# Fitting a nanobody to the copper chaperone CopZ

How does a binder grip a small protein whose surface mixes charged groups, short polar side chains and modest patches of hydrocarbon? Each polar group it covers loses water and needs a new partner, while each nonpolar contact pays off only if the shapes match. That is the problem posed by our target, the bacterial copper chaperone CopZ.

Target sequence: MATVTLKVEGMSCNHCKEAVEGSLKKLPGVKSAVVDLDAKTATVTYEEGAVSVDQMKKAVEDQGYDVV

Starting nanobody: DVQLVESGGGLVQPGGSLRLSCAASGRSISKRFVGWFRQAPGKAREFVVAIVREIIFNDAVSLEGRFTISRDNAKNTVYLQINSLRPEDTAVYYCASRDSSDLDYFRDPEEYSYWGQGTLVTVSS

In silico complex, binder last:
């Protein structure tokens, strides 16, 4: 079980936060996803091997935000 | 190749804080994969935290916000801030770097090619 913190640009509101968290939580192997709008981060707790960080980046980018 | 030198270790009381430094030379670490590991007496070297670019990897269970990694590219240095120190944090702390940018395998010490000498952190009991 690991945690990764991604820097995400473009999130400005609670709707943005909920969309990103929801898209990450749908990935198999993700246990939790928490967006911090002030820090511009998404912190994902996940099972290694069940999901990759690249899949997380794609999920966030599919919502219309940039992962740095 | 890159050379790594850790500093900042010492004796601290439980509940205290330390900031460890990992100064790099030979190559810039601004885009390299850098990890912190620790080794307590009689135990295997274990992963603490890692950074590559703006991505930070932590252990989900043991960290609980006590271990924070940061990087100062101008000084070519990576830092480990350790807060709320506990006796079980007593260990030699190592920084390490690897050539691969693969975002998996960050826990495996054998995936890291360059290691510092280590800095000892002792938390009094």
């Amino acid at each position: 079980m690991a945690t990764v913190t991604l820097k995400v640009e473009g999130m400005s509101c609670n709707h943005c936060k909920e969309a990103v968290e929801g898209s990450l939580k749908k990935l198999p192997g993700v246990k939790s996803a928490v967006v911090d709008l002030d820090a511009k981060t998404a912190t994902v707790t996940y099972e290694e091997g069940a999901v990759s960080v690249d899949q997380m980046k794609k999920a966030v980018e599919d919502q219309g935000y940039d992962v740095v | 190749d890159v050379q790594l030198v850790e500093s900042g270790g010492g004796l601290v009381q439980p509940g205290g804080s330390l900031r460890l430094s990992c100064a790099a030379s030979g190559r810039s670490i601004s885009k390299r994969f850098v990890g912190w590991f620790r080794q307590a007496p009689g135990k295997a070297r274990e992963f603490v935290v890692a950074i590559v670019r703006e991505i930070i990897f932590n252990d989900a269970v043991s960290l609980e916000g006590r271990f924070t990694i940061s990087r100062d590219n101008a000084k070519n240095t990576v830092y480990l801030q350790i807060n709320s120190l506990r006796p079980e944090d007593t260990a030699v702390y190592y920084c390490a770097s690897r050539d691969s940018s693969d975002l998996d395998y960050f826990r495996d010490p054998e995936e890291y090619s360059y290691w510092g000498q280590g800095t000892l952190v002792t938390v009094s009991s």

All structures and outcomes here come from computation, and none from experiment. Numbering runs sequentially along each chain, without an antibody scheme. Every edit is made in the nanobody, whose binding loops are CDR1, CDR2 and CDR3, and each mutant is built on the running best.

## Ile56 to Pro, Phe57 to Leu and Arg107 to Leu

If we change Ile56 to Pro, Phe57 to Leu and Arg107 to Leu, do we lose affinity? Yes, predicted affinity falls. Neither the starting design nor this mutant can be placed reliably on CopZ, so no contacts explain the loss. The start remains the running best.

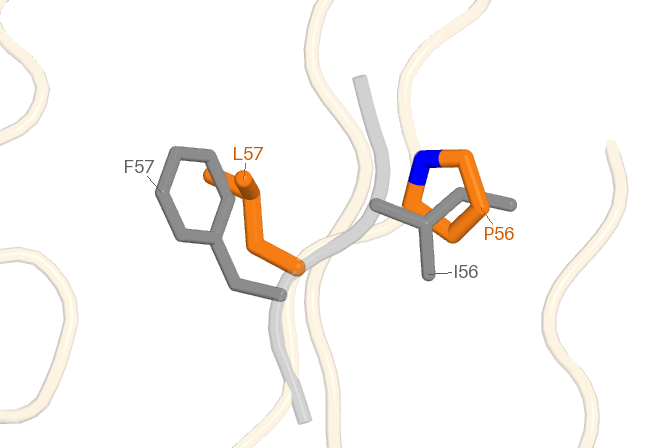
Phe57 to Leu and Ile56 to Pro, with the old binder laid onto the new pose, old side chains gray and new ones orange; target residues, blue elsewhere, are too distant to draw. Here and below, any dashes link polar atoms that lie close in one sampled model; only those that persist from model to model count as bonds in the text.

## Asn58 to Glu

Might changing Asn58 to Glu make a weaker binder? No, it is predicted to be stronger, and the edit is kept. A credible complex now emerges, with Glu58 in CDR2 hydrogen bonded, backbone to backbone, to Thr3 in a target strand. This is how neighboring β-strands pair, although a main-chain bond does not explain why glutamate is preferred.

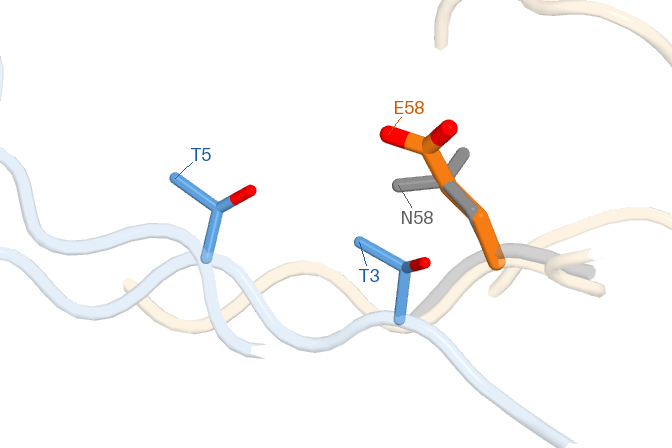
Asn58 to Glu, with target Thr3 and Thr5.

## Glu54 to Val, Asp59 to Asn and Arg107 to Met

Is the mutant with Glu54 to Val, Asp59 to Asn and Arg107 to Met a poorer binder than the running best? No, it is modelled as a better one, and all three edits carry forward.

Glu54 lies against target Lys7 and Val68, whereas Val54 keeps only the nonpolar partner, Val68. Residue 59 grazes target Met1 before and after. Met107 still rests on target Glu48 but gives up arginine's salt bridge to it and hydrogen bond to the target's Met1 backbone. The binder's Phe106 also leaves Glu48. Having fewer charges to strip of water may outweigh these losses, but no single edit can take the credit.

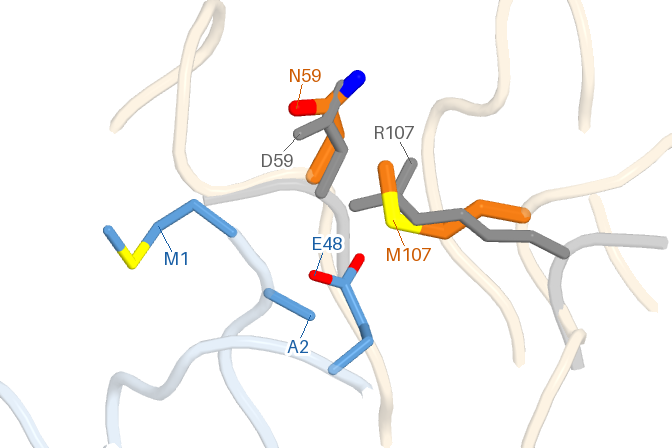
Arg107 to Met and Asp59 to Asn, with target Met1, Ala2 and Glu48.

## Asn59 to Tyr

Does Asn59 to Tyr gain affinity? No, it sharply reduces predicted affinity. Asn59 only brushes target Met1, yet with tyrosine the complex loses its defined arrangement. Perhaps an aromatic ring is too bulky so near the paired backbones. Asparagine stays.

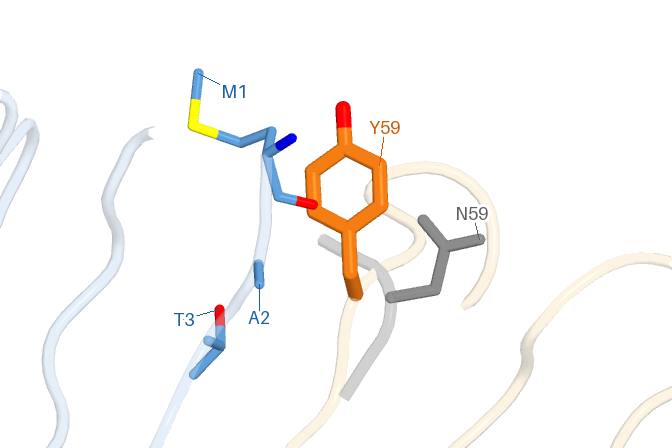
Asn59 to Tyr, laid onto the earlier design's pose, with target Met1, Ala2 and Thr3.

## Leu103 to Lys

Is Leu103 to Lys predicted to improve on the running best? No, it is a large step backward. Leu103 in CDR3 sits against Val53 on a target helix, hydrocarbon against hydrocarbon. With lysine no reliable placement remains, plausibly because valine offers a charged amine nothing in exchange for its water.

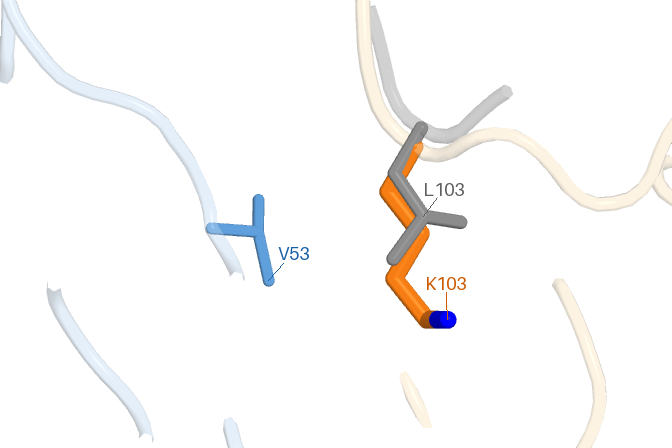
Leu103 to Lys, with target Val53.

## Phe106 to Ile

If we change Phe106 to Ile, do we lose affinity? No, we are predicted to gain it, and the edit is kept. Phe106 leans on target Ala2, whereas Ile106 hydrogen bonds through its backbone to target Glu48.

Its binder neighbors gain too: Asp104 meets target Ser52, the Tyr105 backbone bonds to target Glu48, and Met107 reaches target Met1. The smaller side chain seems to let the whole loop settle closer.

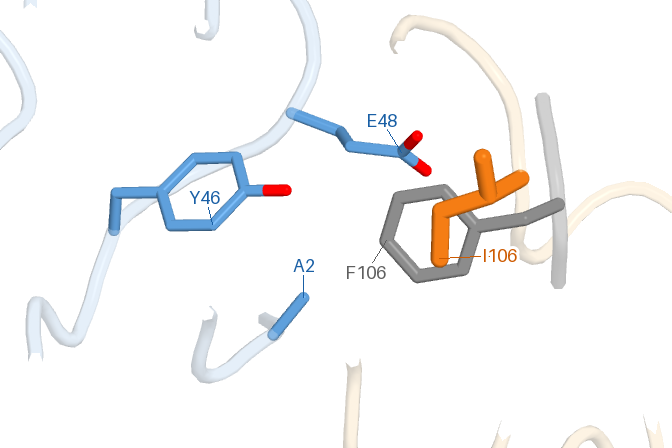
Phe106 to Ile, with target Ala2, Tyr46 and Glu48.

## Lys31 to Asp

Might Lys31 to Asp weaken the binder? No, predicted binding is about equivalent. Neither residue at this CDR1 position holds on to CopZ. Elsewhere, the binder's Arg53 is no longer near the like-charged target Lys57, and its Asp104 loses touch with target Ser52, changes that may offset each other. The edit is not adopted.

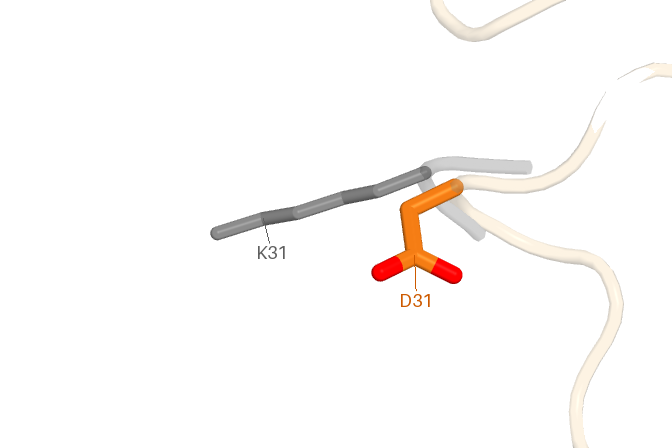
Lys31 to Asp, with no target residue near enough to draw.

## Asp99 to Pro, Asp108 to Arg and Ser113 to Asp

Is the mutant with Asp99 to Pro, Asp108 to Arg and Ser113 to Asp a poorer binder? No, it is computed to be better, and it becomes the running best. None of these CDR3 positions has a lasting target contact before or after, but the binder's Tyr105 now nestles against target Glu48. Proline's rigidity or the rearranged charges could be shaping the loop, though their contributions cannot be separated.

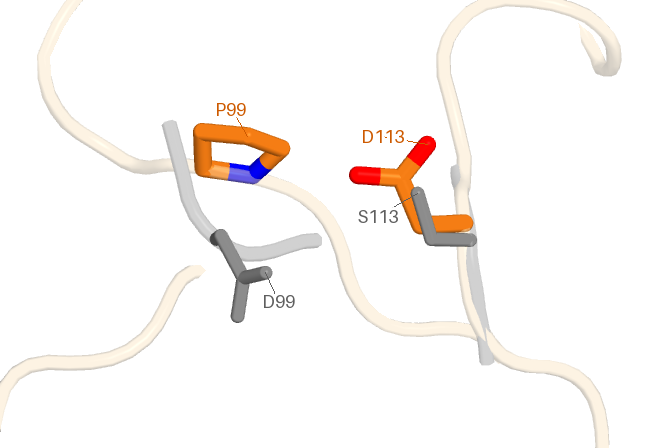
Asp99 to Pro and Ser113 to Asp, with no target residue in drawing range.

## Arg32 to Leu, Ile106 to Phe and Met107 to Arg

Do Arg32 to Leu, Ile106 to Phe and Met107 to Arg together gain affinity? No, predicted affinity drops steeply. Arg32 has no regular partner on CopZ, but Ile106 bonds to target Glu48, and Met107 lies across target Met1, Ala2 and Glu48. The mutant has no dependable binding geometry. Suspicion falls on the two CDR3 reversions, although Leu32 is not cleared.

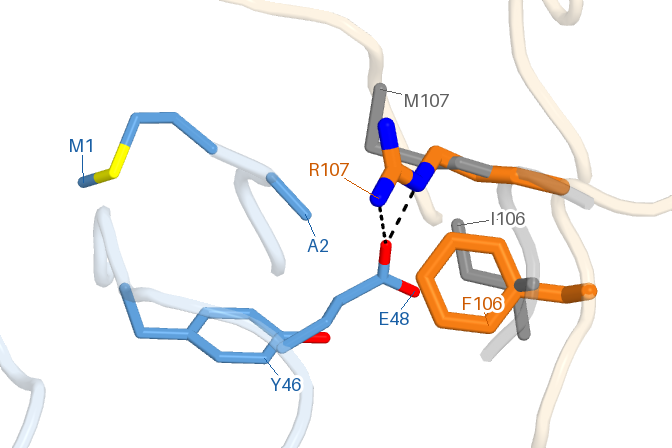
Met107 to Arg and Ile106 to Phe, with target Met1, Ala2, Tyr46 and Glu48.

## Lys31 to Asp in a new background

With CDR3 now altered, is Lys31 to Asp predicted to be an improvement? No, it is roughly equal to the running best. Again neither side chain engages the target, which suggests that charge here matters little. Lys31 stays.

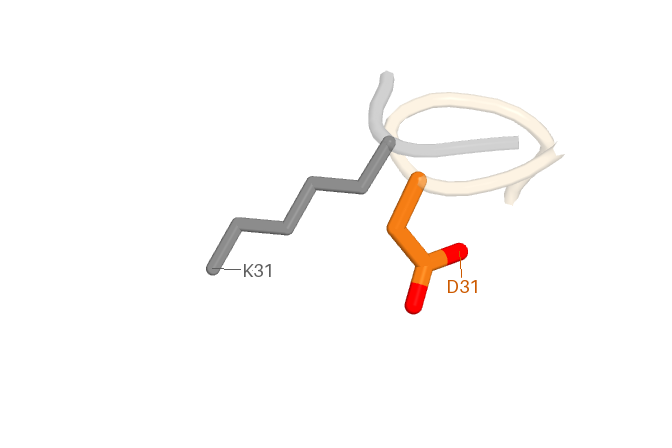
Lys31 to Asp, with no target residue close enough to show.

## Glu58 to Lys, Ile106 to Phe and Met107 to Arg

If we change Glu58 to Lys, Ile106 to Phe and Met107 to Arg, do we lose affinity? Yes, predicted affinity falls a long way, and the nanobody's placement becomes uncertain. These edits touch both the CDR2 pairing with target Thr3 and the CDR3 hold on target Met1, Ala2 and Glu48. The same reversions now appear in two large losses, which strengthens the case against them but leaves the effect of Lys58 unknown.

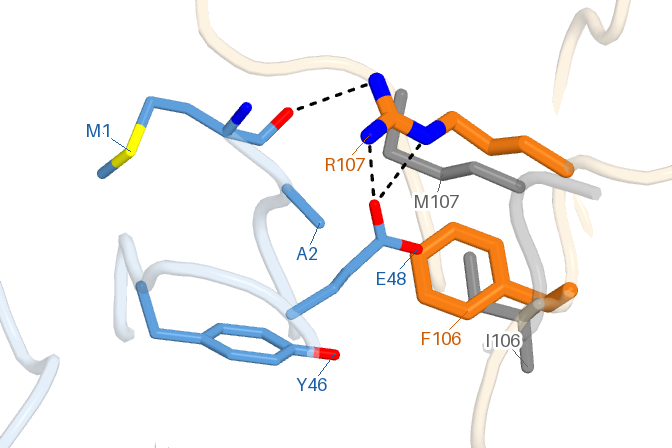
Met107 to Arg and Ile106 to Phe, shown beside target Met1, Ala2, Tyr46 and Glu48.

## Arg53 to Thr

Might Arg53 to Thr make a weaker binder? Yes, it is predicted to be weaker. The binder's Arg53 sits close to target Lys57, and threonine, which makes no persistent contact, removes that meeting of positive charges. Simple electrostatics would favor the edit, so the contacts do not explain the result. Arginine stays.

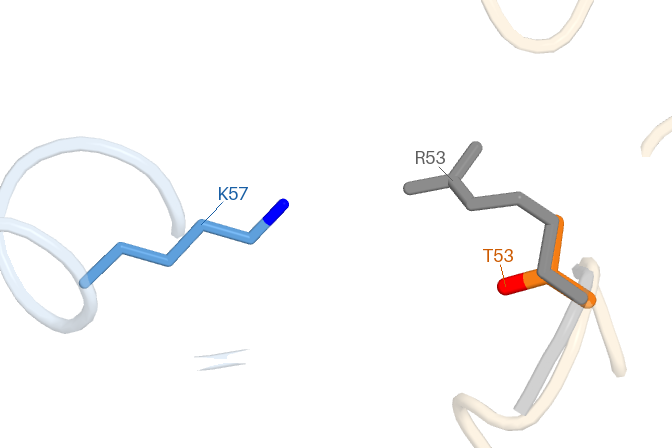
Arg53 to Thr, with target Lys57.

## Leu103 to Val

Is the Leu103 to Val mutant a poorer binder than the running best? Yes, it is modelled as far poorer, even though valine still touches target Val53. Valine is nonpolar like leucine, but shorter and branched nearer the backbone. Taken with the lysine result, this suggests that the position needs leucine's reach and shape as well as its greasiness.

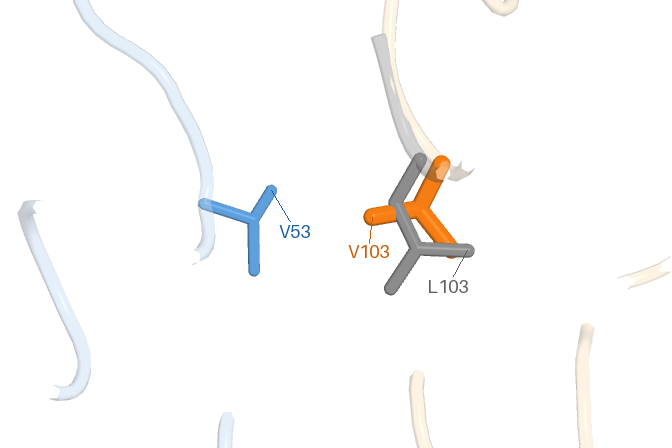
Leu103 to Val, with target Val53.

## Ile56 to Val, Phe57 to Met and Tyr105 to Val

Do Ile56 to Val, Phe57 to Met and Tyr105 to Val raise affinity? No, they greatly reduce predicted affinity and leave no convincing complex. In the running best, Ile56 pairs its backbone with target Thr5, Phe57 covers target Val4 and Val53, and Tyr105 lies over target Glu48 and Gly49 while bonding to the former. Removing two rings and trimming isoleucine probably sacrifices close packing, but the blame cannot be divided.

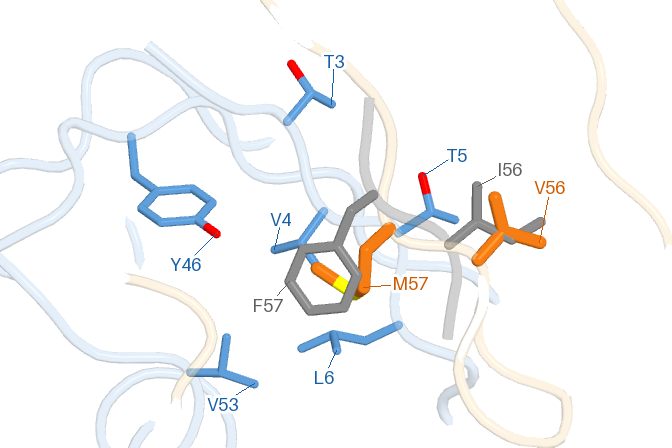
Phe57 to Met and Ile56 to Val, laid onto the earlier design's pose, with target Thr3, Val4, Thr5, Leu6, Tyr46 and Val53.

## Phe33 to Leu

Is Phe33 to Leu predicted to improve on the running best? Yes, it is an improvement, and the edit carries forward. This CDR1 position makes no sustained contact with CopZ in either form. An indirect effect on the neighboring loops is possible, but the contacts give no explanation.

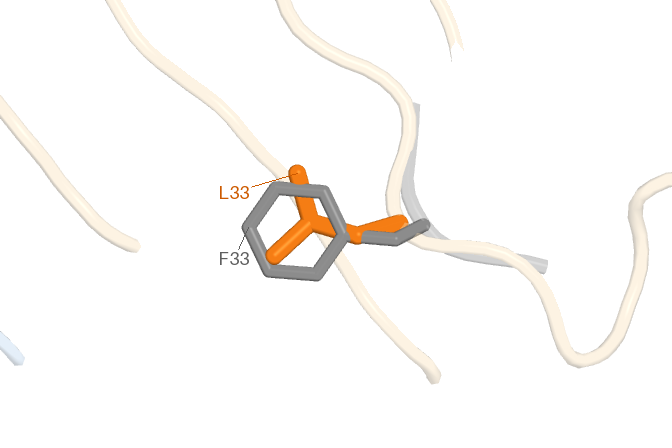
Phe33 to Leu, with no target residue near enough to draw.

## Tyr105 to Ser

If we change Tyr105 to Ser, do we lose affinity? Yes, computed affinity falls. Serine keeps the backbone hydrogen bond to target Glu48 but loses tyrosine's packing against target Glu48 and Gly49. The binder's Met107 also loses its contact with target Met1 and its own backbone bond to Glu48. The ring appears both to cover the target loop and to brace its neighbors, and tyrosine stays.

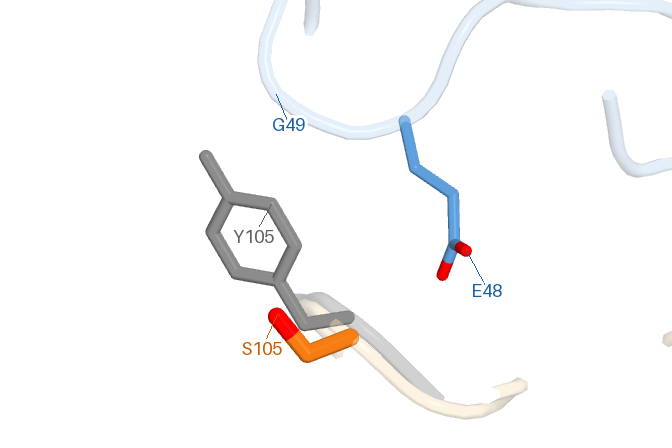
Tyr105 to Ser, with target Glu48 and Gly49.

## Phe57 to Lys, Glu58 to Thr and Met107 to Tyr

Might Phe57 to Lys, Glu58 to Thr and Met107 to Tyr weaken the binder? Yes, it is expected to be much weaker, with no trustworthy placement. Lysine brings a charge to where phenylalanine meets target Val4 and Val53. Threonine alters the residue paired with target Thr3, and a stiff ring replaces flexible methionine beside target Met1, Ala2 and Glu48. Any of these could contribute.

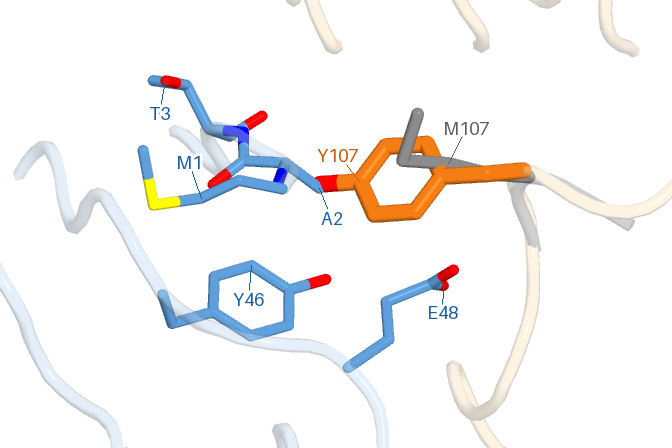
Met107 to Tyr, laid onto the earlier design's pose, with target Met1, Ala2, Thr3, Tyr46 and Glu48.

## Leu103 to Ser, Ile106 to Phe and Met107 to Asn

Is the mutant with Leu103 to Ser, Ile106 to Phe and Met107 to Asn a poorer binder? Yes, it is predicted to be far poorer, and it finds no clear seat on CopZ. Small polar groups replace the nonpolar side chains that meet target Val53 and Met1, while phenylalanine returns where isoleucine bonds to target Glu48. The combination probably undermines the CDR3 grip, though no edit is isolated.

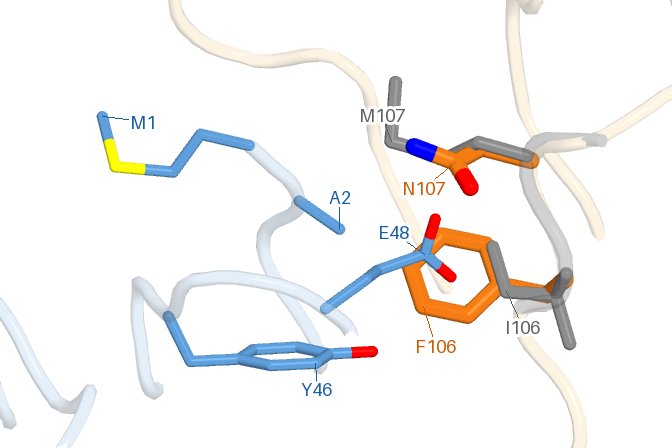
Met107 to Asn and Ile106 to Phe, laid onto the earlier design's pose, with target Met1, Ala2, Tyr46 and Glu48.

## Asn59 to Gly

Does Asn59 to Gly gain affinity? No, predicted affinity falls heavily. The light touch on target Met1 disappears, and the binder's adjacent Ala60 loses both its backbone bond to Met1 and its packing against target Met1 and Ala2. A new contact between binder Leu63 and target Thr3 does not compensate. Since flexible glycine and bulky tyrosine both fare badly, a midsized residue may be what holds this stretch in place.

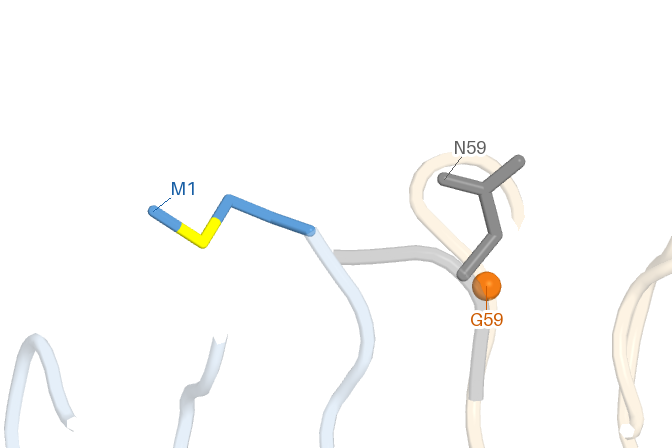
Asn59 to Gly, with target Met1.

## The resulting design and what CopZ wants

The overall best is the design reached with Phe33 to Leu, predicted to bind far better than the start and with a confidently modelled interface. It also carries Glu54 to Val, Asn58 to Glu, Asp59 to Asn, Asp99 to Pro, Phe106 to Ile, Arg107 to Met, Asp108 to Arg and Ser113 to Asp.

Final sequence: DVQLVESGGGLVQPGGSLRLSCAASGRSISKRLVGWFRQAPGKAREFVVAIVRVIIFENAVSLEGRFTISRDNAKNTVYLQINSLRPEDTAVYYCASRPSSDLDYIMRPEEYDYWGQGTLVTVSS

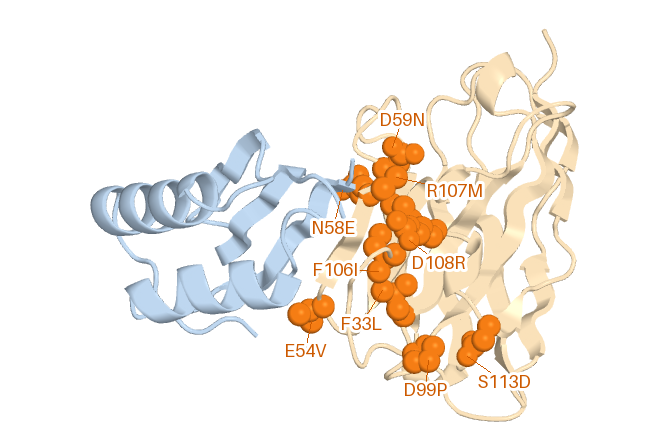
The whole final complex, with the target pale blue, the binder pale orange and side chains that differ from the start as orange spheres.

The predictions favor a binder that lays its backbone along the target's first strand, with Ile56, Glu58 and framework Ala60 bonding to target Thr5, Thr3 and Met1, respectively. Nonpolar side chains accompany that pairing: Val54 against target Lys7 and Val68, Ile55 against target Leu6, and Phe57 against target Val4 and Val53.

In CDR3, they favor leucine at 103 to meet target Val53, and a loop that offers the backbone of residues 105 to 107 to target Glu48. That loop does best with tyrosine's ring at 105 and isoleucine rather than phenylalanine at 106. Flexible, uncharged methionine at 107 seems to suit target Met1 and Ala2, although it is never tested alone.

The predictions argue against a charged or shorter side chain at binder position 103, serine at 105, and either glycine or a large ring at 59. They also caution against judging a residue by its contacts alone, since the binder's Leu33, Arg53 and Asn59 are each preferred despite showing little or no favorable contact with CopZ.